How does a protein grip a surface where oily side chains lie among charged ones? Covering the former releases ordered water, but burying the latter is costly unless they find partners. That is the problem posed by this largely helical site on KaiA, a cyanobacterial circadian clock protein, here from Hyellaceae. All structures and binding effects below are computed predictions, and none has been measured.

The target, possibly a single domain of KaiA: MPEFVPEDRANREKFKQNRLNSKLKERLGYSGIYSQRNYQQFFEQLSSLEQEKLLQEFKIAYYQIITDYFNDENLINEQIDRFVETAFFVNLPVDKVVKIHMELVDDLSRKLKLEGIQPDFLSDYRLALIDVIAHLGEMYRSVVKETCLISNLAS

The starting binder, a nanobody: QVQLVESGGGSVQAGGSLRLSCAASGNTFSISVMGWFRQGPGKEREGVASIKISDGKTYYTDSVKGRFTISQDNAKNTIYLQMNSLKPEDTAMYFCAGIPQDSPPIWFETLYNYWGRGTQVTVSS

The predicted pose of the binder on its target:
């Protein structure tokens, strides 16, 4: 994994301000283009070996989101979109995303302490988790809306 | 049942170019994403490039951006990988792979169900 280099506090605070403003303007929309997902590729339908491999792939992708989160808003939006679309497509249980975050932050915290660095700034990276979960929740909300529309047209 | 056949591999000096092809046959209407993976000697297989068949959206791993181009010819059920500015580090067995059902372009090897046998690319210094 690439070396984690934290942004300084002033840059992180500026990023938080800009991210909040961006979220207030962002239309958290999802078109229905992905409404017909492949059930056979859902996480819970995979073998234990396939589930472990898939989780490792999500861990690697999430680590990249963490390392880049405060660097470039356009880059991080693309990384979050790919992560969320893939998680939605395979119907990844949302608790797996939380577990991935907690494990990575715990690992980073232990590494930083061994290097003599105070890891309390890692709490700022909960913004990345909120970002991912909000986008994933919006995709699921759009599926529910589409399902209700189809049911009303059939009645 | 989908069959994927790669071709176009070979040996080339550093800085050279190669074009890989992957022809799909069988029930090709079931393929939504196609991509290229590679495995170097003693290394794990890794994603290189992918393309969503329906809209042509592409994705590239960082190490090949600007040097490799994935493309498609839907009349022939074929995708291509144009590899320019080749480096010895690009030496690997290159595999064509496919995802059934509609999906975004993705790198996750676990989601690819159809695999070719691979074609060798060797880049000498």
């Amino acid at each position: 994994m690439p070396e984690f280099v934290p942004e300084d506090r002033a840059n992180r605070e500026k990023f938080k301000q800009n991210r909040l403003n961006s979220k207030l303007k962002e239309r958290l929309g999802y078109s229905g283009i992905y409404s017909q997902r492949n059930y056979q590729q859902f996480f819970e339908q995979l073998s234990s070996l396939e589930q472990e491999k898939l989780l490792q792939e999500f861990k690697i992708a999430y680590y990249q989101i963490i390392t880049d989160y405060f660097n470039d808003e356009n880059l991080i939006n693309e990384q979050i979109d790919r992560f969320v679309e893939t998680a939605f497509f395979v119907n990844l249980p949302v608790d797996k995303v939380v577990k991935i975050h907690m494990e990575l932050v715990d690992d980073l915290s232990r590494k930083l302490k061994l290097e003599g660095i105070q890891p309390d700034f890692l709490s700022d990276y909960r913004l990345a988790l909120i970002d991912v979960i909000a986008h994933l929740g919006e995709m699921y909300r759009s599926v529910v809306k589409e399902t209700c529309l189809i049911s009303n047209l059939a009645s | 049942q989908v069959q994927l056949v790669e071709s176009g591999g070979g040996s080339v000096q550093a800085g050279g170019s190669l074009r890989l092809s992957c022809a799909a046959s069988g029930n090709t209407f079931s393929i939504s994403v196609m991509g290229w993976f590679r495995q170097g000697p003693g290394k794990e297989r890794e994603g290189v490039a992918s393309i969503k068949i329906s809209d042509g959206k592409t994705y590239y791993t960082d190490s090949v951006k600007g040097r490799f181009t994935i493309s498609q010819d839907n009349a022939k059920n074929t995708i291509y990988l144009q590899m320019n500015s080749l480096k010895p580090e690009d030496t690997a067995m290159y595999f064509c792979a496919g995802i059934p059902q509609d999906s975004p372009p993705i790198w996750f090897e676990t989601l690819y169900n159809y695999w070719g046998r691979g074609t060798q690319v060797t880049v000498s210094s």

Numbering runs sequentially along each chain, without an antibody scheme. The nanobody engages KaiA mainly through its CDR3 loop, with help from CDR2. Every mutation is in the nanobody, and each design is made from and compared with the incumbent, the best so far.

## Design 1: Leucine and arginine

Problem: What happens when CDR3 receives P100->L and F108->R together?

Solution: Predicted binding is greatly reduced, and no reliable bound pose emerges. In the incumbent, P100 only grazes KaiA's N38 and Q41, whereas F108 nestles against its L54, E57, F58 and T86. A charge on that largely nonpolar patch is the likelier culprit, but this pair cannot separate the two mutations.

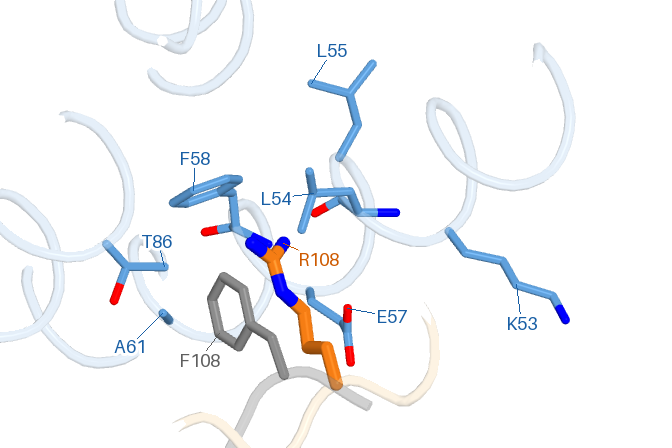
F108->R, laid onto the incumbent's pose near KaiA's L54, E57, F58 and T86, with the old side chain gray, the new one orange and target residues blue. Throughout, dashed lines are the polar contacts of just the one model drawn; the text follows the consensus of the predictions, so the two can differ.

## Design 2: An amide at 108

Problem: Can a smaller, neutral side chain serve, as in F108->N?

Solution: The mutation is predicted to destabilize the complex, and the pose is again uncertain. Asparagine is short and polar, so it probably cannot cover KaiA's L54 and F58 as the ring does.

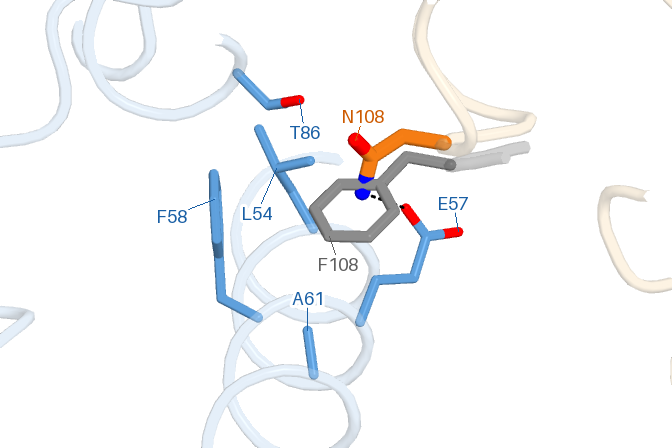
F108->N beside KaiA's L54, E57, F58, A61 and T86.

## Design 3: A charge at 104

Problem: What does P104->R do in CDR3?

Solution: Predicted binding is essentially unchanged, so the incumbent stays. Arginine trades proline's contact with KaiA's F89 for a salt bridge to its E85. Meanwhile, the nanobody's T110 and L111 lose some packing, and its E109 sits close to the like-charged target residue E57. Gains and losses seem to cancel.

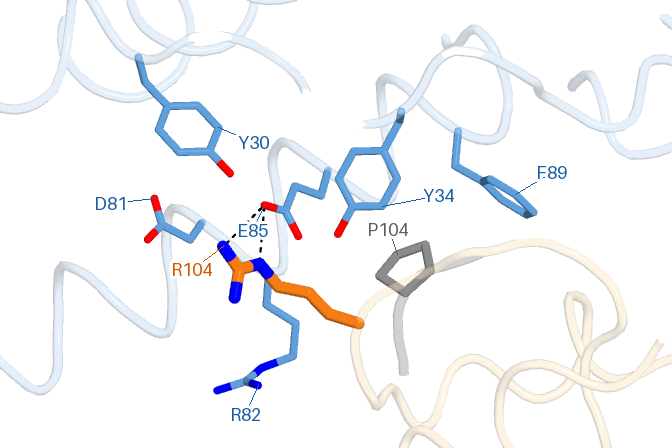
P104->R near KaiA's R82, E85 and F89.

## Design 4: Exchanging ring and branch

Problem: How does Y59->L in CDR2 fare alongside L111->F in CDR3?

Solution: Together they are predicted to diminish binding, leaving no dependable pose. Originally Y59 rests against KaiA's R82, while L111 touches its L54 and V90 and makes a backbone hydrogen bond to its Q41. Either a lost ring at 59 or crowding at 111 could be responsible.

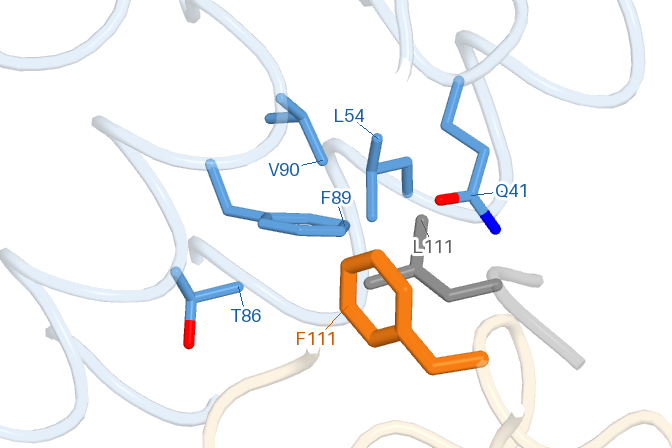
L111->F among KaiA's Q41, L54, T86, F89 and V90.

## Design 5: A hydroxyl at 108

Problem: What follows from F108->Y?

Solution: Predicted binding stays about level, and the incumbent keeps phenylalanine. Tyrosine preserves the contacts with KaiA's L54, E57, F58 and T86 and also reaches its A61. Set beside asparagine, this suggests that the ring matters and a hydroxyl is merely tolerated.

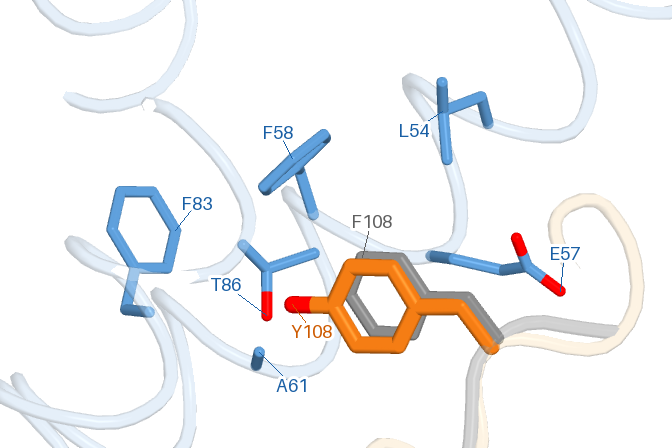
F108->Y against KaiA's L54, E57, F58, A61 and T86.

## Design 6: Isoleucine and asparagine

Problem: What comes of combining T58->I in CDR2 with Q101->N in CDR3?

Solution: Predicted binding is improved, and both mutations enter the incumbent. Position 58 has no lasting target contact before or after, and N101 touches KaiA's N38 more lightly than glutamine does. The gains appear elsewhere: the nanobody's K57 forms a salt bridge and its Y59 a hydrogen bond with KaiA's E85, while its W107 meets KaiA's R82. The loops may settle differently, but neither mutation can be credited alone.

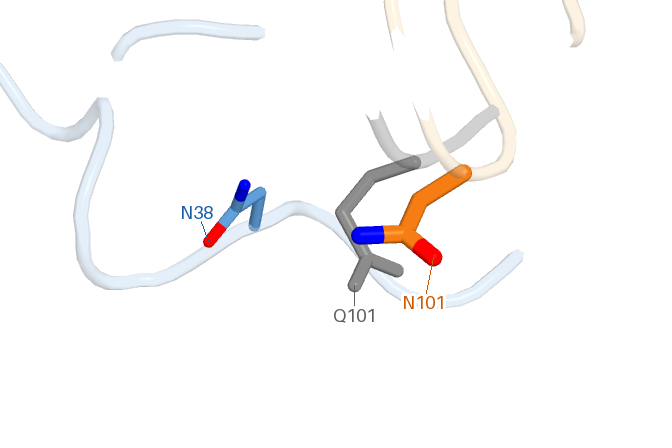
Q101->N next to KaiA's N38.

## Design 7: Arginine by itself

Problem: What does F108->R do without a second mutation?

Solution: It is predicted to destabilize the complex severely, and the binder cannot be placed reliably. Arginine replaces a ring lying against KaiA's L54, E57, F58, A61 and T86. Any attraction to E57 apparently fails to repay the lost nonpolar packing. This mutation alone could therefore account for design 1.

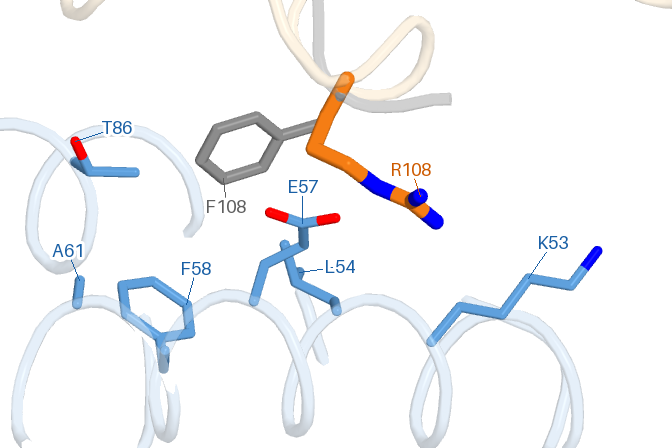
F108->R near KaiA's K53, L54, E57, F58, A61 and T86.

## Design 8: An amide at 59

Problem: How does CDR2 respond to Y59->Q?

Solution: Predicted binding is reduced. Glutamine still touches KaiA's R82 and even hydrogen-bonds to it, but tyrosine's bond to the target's E85 disappears. A flat ring may also make a better resting surface for arginine than a flexible amide does.

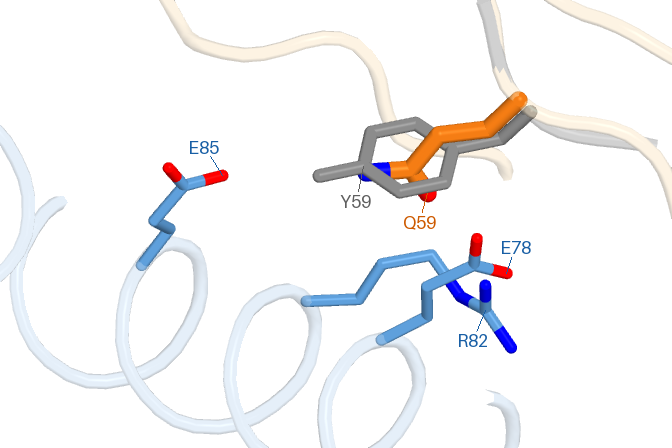
Y59->Q near KaiA's E78, R82 and E85.

## Design 9: Proline at 110

Problem: What is the effect of T110->P in CDR3?

Solution: This is predicted to diminish binding sharply, with no trustworthy pose. Threonine touches KaiA's L54 and hydrogen-bonds to its E57. Proline has neither a hydroxyl nor a backbone NH to donate, and it restricts the loop, which plausibly explains the loss.

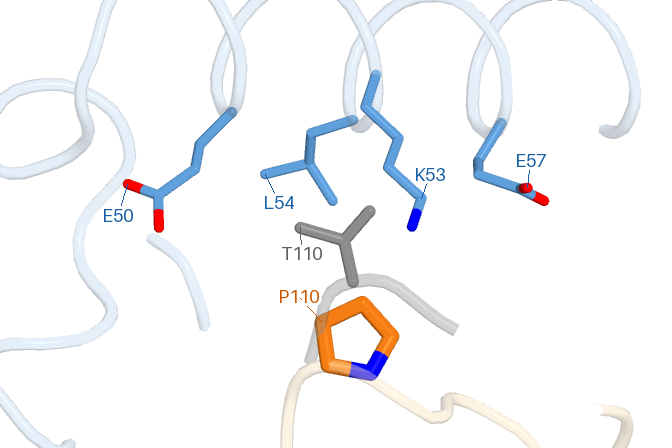
T110->P beside KaiA's E50, K53, L54 and E57.

## Design 10: Threonine at 106

Problem: What happens when I106->T makes CDR3 more polar?

Solution: The mutation is predicted to stabilize the complex and is carried forward. Isoleucine lies against KaiA's T86 and F89, whereas threonine only brushes T86. The neighboring W107, however, leaves the target's R82 for its E57, I60 and A61. That repositioned ring may outweigh the losses, which include Y59's bond to KaiA's E85 and L111's contact with its L54.

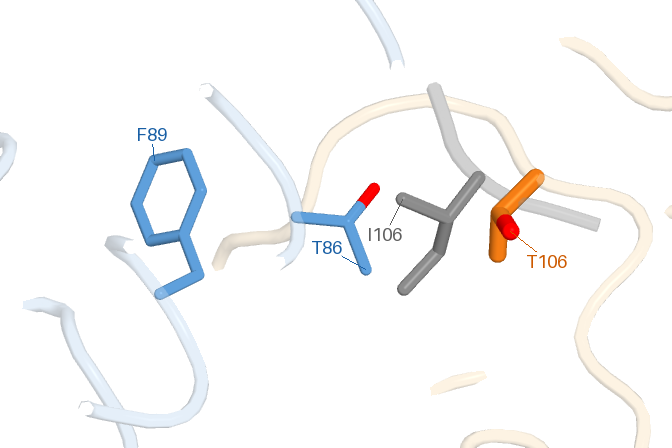
I106->T near KaiA's T86 and F89.

## Design 11: Position 59 in a new setting

Problem: With T106 in place, how does Y59->Q fare?

Solution: Predicted binding is reduced. Both side chains touch KaiA's R82, but the nanobody's W107 loses its hold on the target's E57, I60 and A61. Tyrosine may help steady the binder's overall seating.

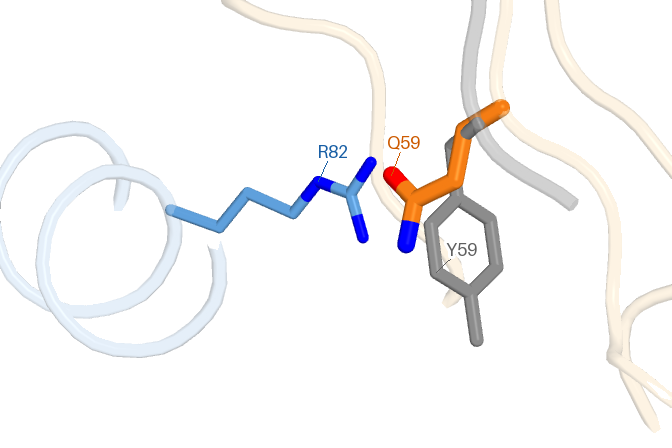
Y59->Q beside KaiA's R82.

## Design 12: A ring at 103

Problem: What does S103->F bring to CDR3?

Solution: It is predicted to boost binding, and this design becomes the incumbent. Serine has no persistent target contact at this stage, whereas phenylalanine spreads across KaiA's Q41, T86, F89 and V90. The nanobody's L111 also regains the target's L54. Covering this largely nonpolar patch probably supplies the gain.

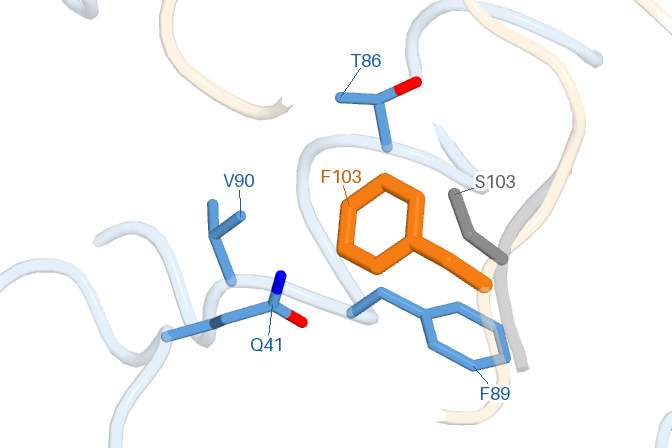
S103->F among KaiA's Q41, T86, F89 and V90.

## Design 13: Two CDR3 positions

Problem: What results from pairing D102->N with T110->L?

Solution: Predicted binding is greatly reduced. D102 only skims KaiA's Q36 and F89, and N102 gains a hydrogen bond to the backbone of Q36. L110 touches the target's E50 and L54 but gives up threonine's backbone and side-chain bonds to its E57. Losing those bonds is the likelier cause, consistent with the proline result, though the mutations are not separated.

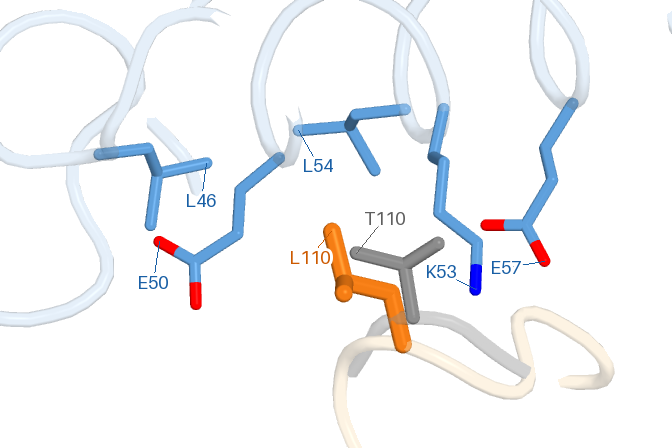
T110->L near KaiA's L46, E50, K53, L54 and E57.

## Design 14: Position 59 alongside F103

Problem: What does Y59->Q do now that the incumbent carries F103?

Solution: It is predicted to destabilize the complex. Contact with KaiA's R82 persists, so the contacts alone do not explain the loss. A preference for the aromatic ring would fit every substitution tried here.

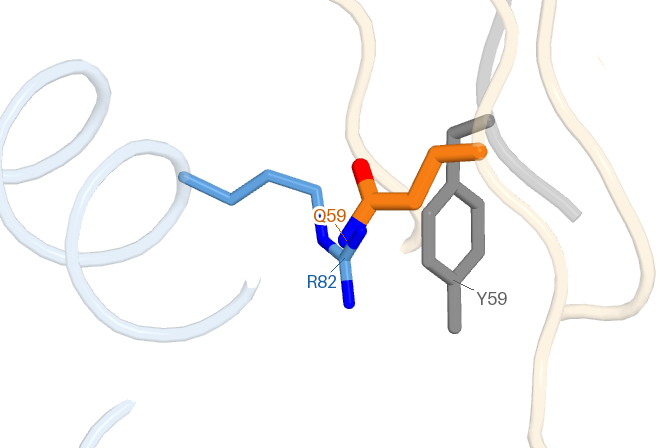
Y59->Q next to KaiA's R82.

## Design 15: Valine at 100

Problem: What is the effect of P100->V in CDR3?

Solution: Predicted binding is practically unchanged, and proline stays. Either residue only grazes KaiA's Q41, so this position probably contributes little directly.

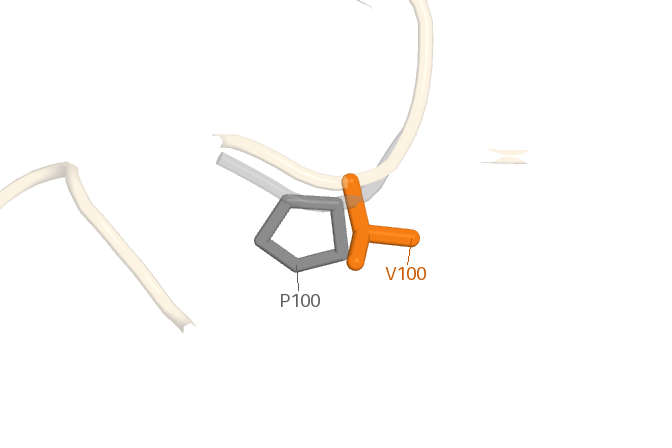
P100->V, with no target residue close enough to be drawn.

## What KaiA wants from a binder

The best is design 12, carrying T58->I, Q101->N, S103->F and I106->T. Its predicted binding is greatly improved over the start, and its interface is modelled with confidence.

Its sequence: QVQLVESGGGSVQAGGSLRLSCAASGNTFSISVMGWFRQGPGKEREGVASIKISDGKIYYTDSVKGRFTISQDNAKNTIYLQMNSLKPEDTAMYFCAGIPNDFPPTWFETLYNYWGRGTQVTVSS

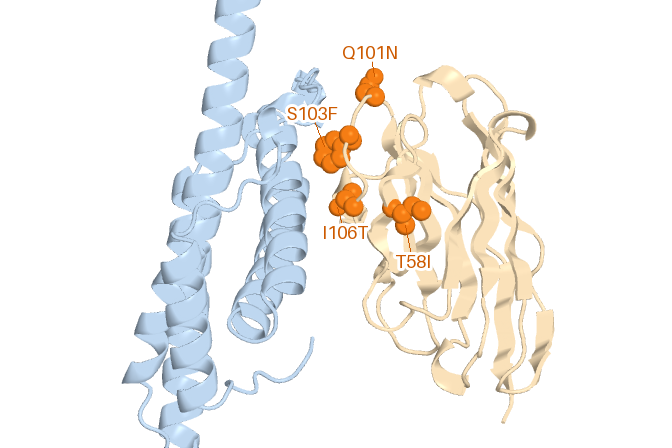
The final complex, with KaiA pale blue, the nanobody pale orange and side chains that differ from the start as orange spheres.

The predictions favor aromatic rings in CDR3: phenylalanine or tyrosine at 108 against KaiA's L54 and F58, phenylalanine at 103 over its F89 and V90, and W107 beside its I60 and A61. The nanobody's L111 adds nonpolar contact, while threonine is preferred to isoleucine at 106, perhaps because it lets W107 shift.

Around these, the modelled interface gives the target's charges partners. The binder's T110 and the backbone of its E109 hydrogen-bond to KaiA's E57. In CDR2, K57 pairs with the target's E85, while Y59 and the backbone of I58 hold its R82.

The predictions argue against arginine or asparagine at 108, glutamine at 59, and side chains at 110 that cannot hydrogen-bond. Nor does an added salt bridge or hydrogen bond guarantee a predicted gain when existing contacts are given up for it.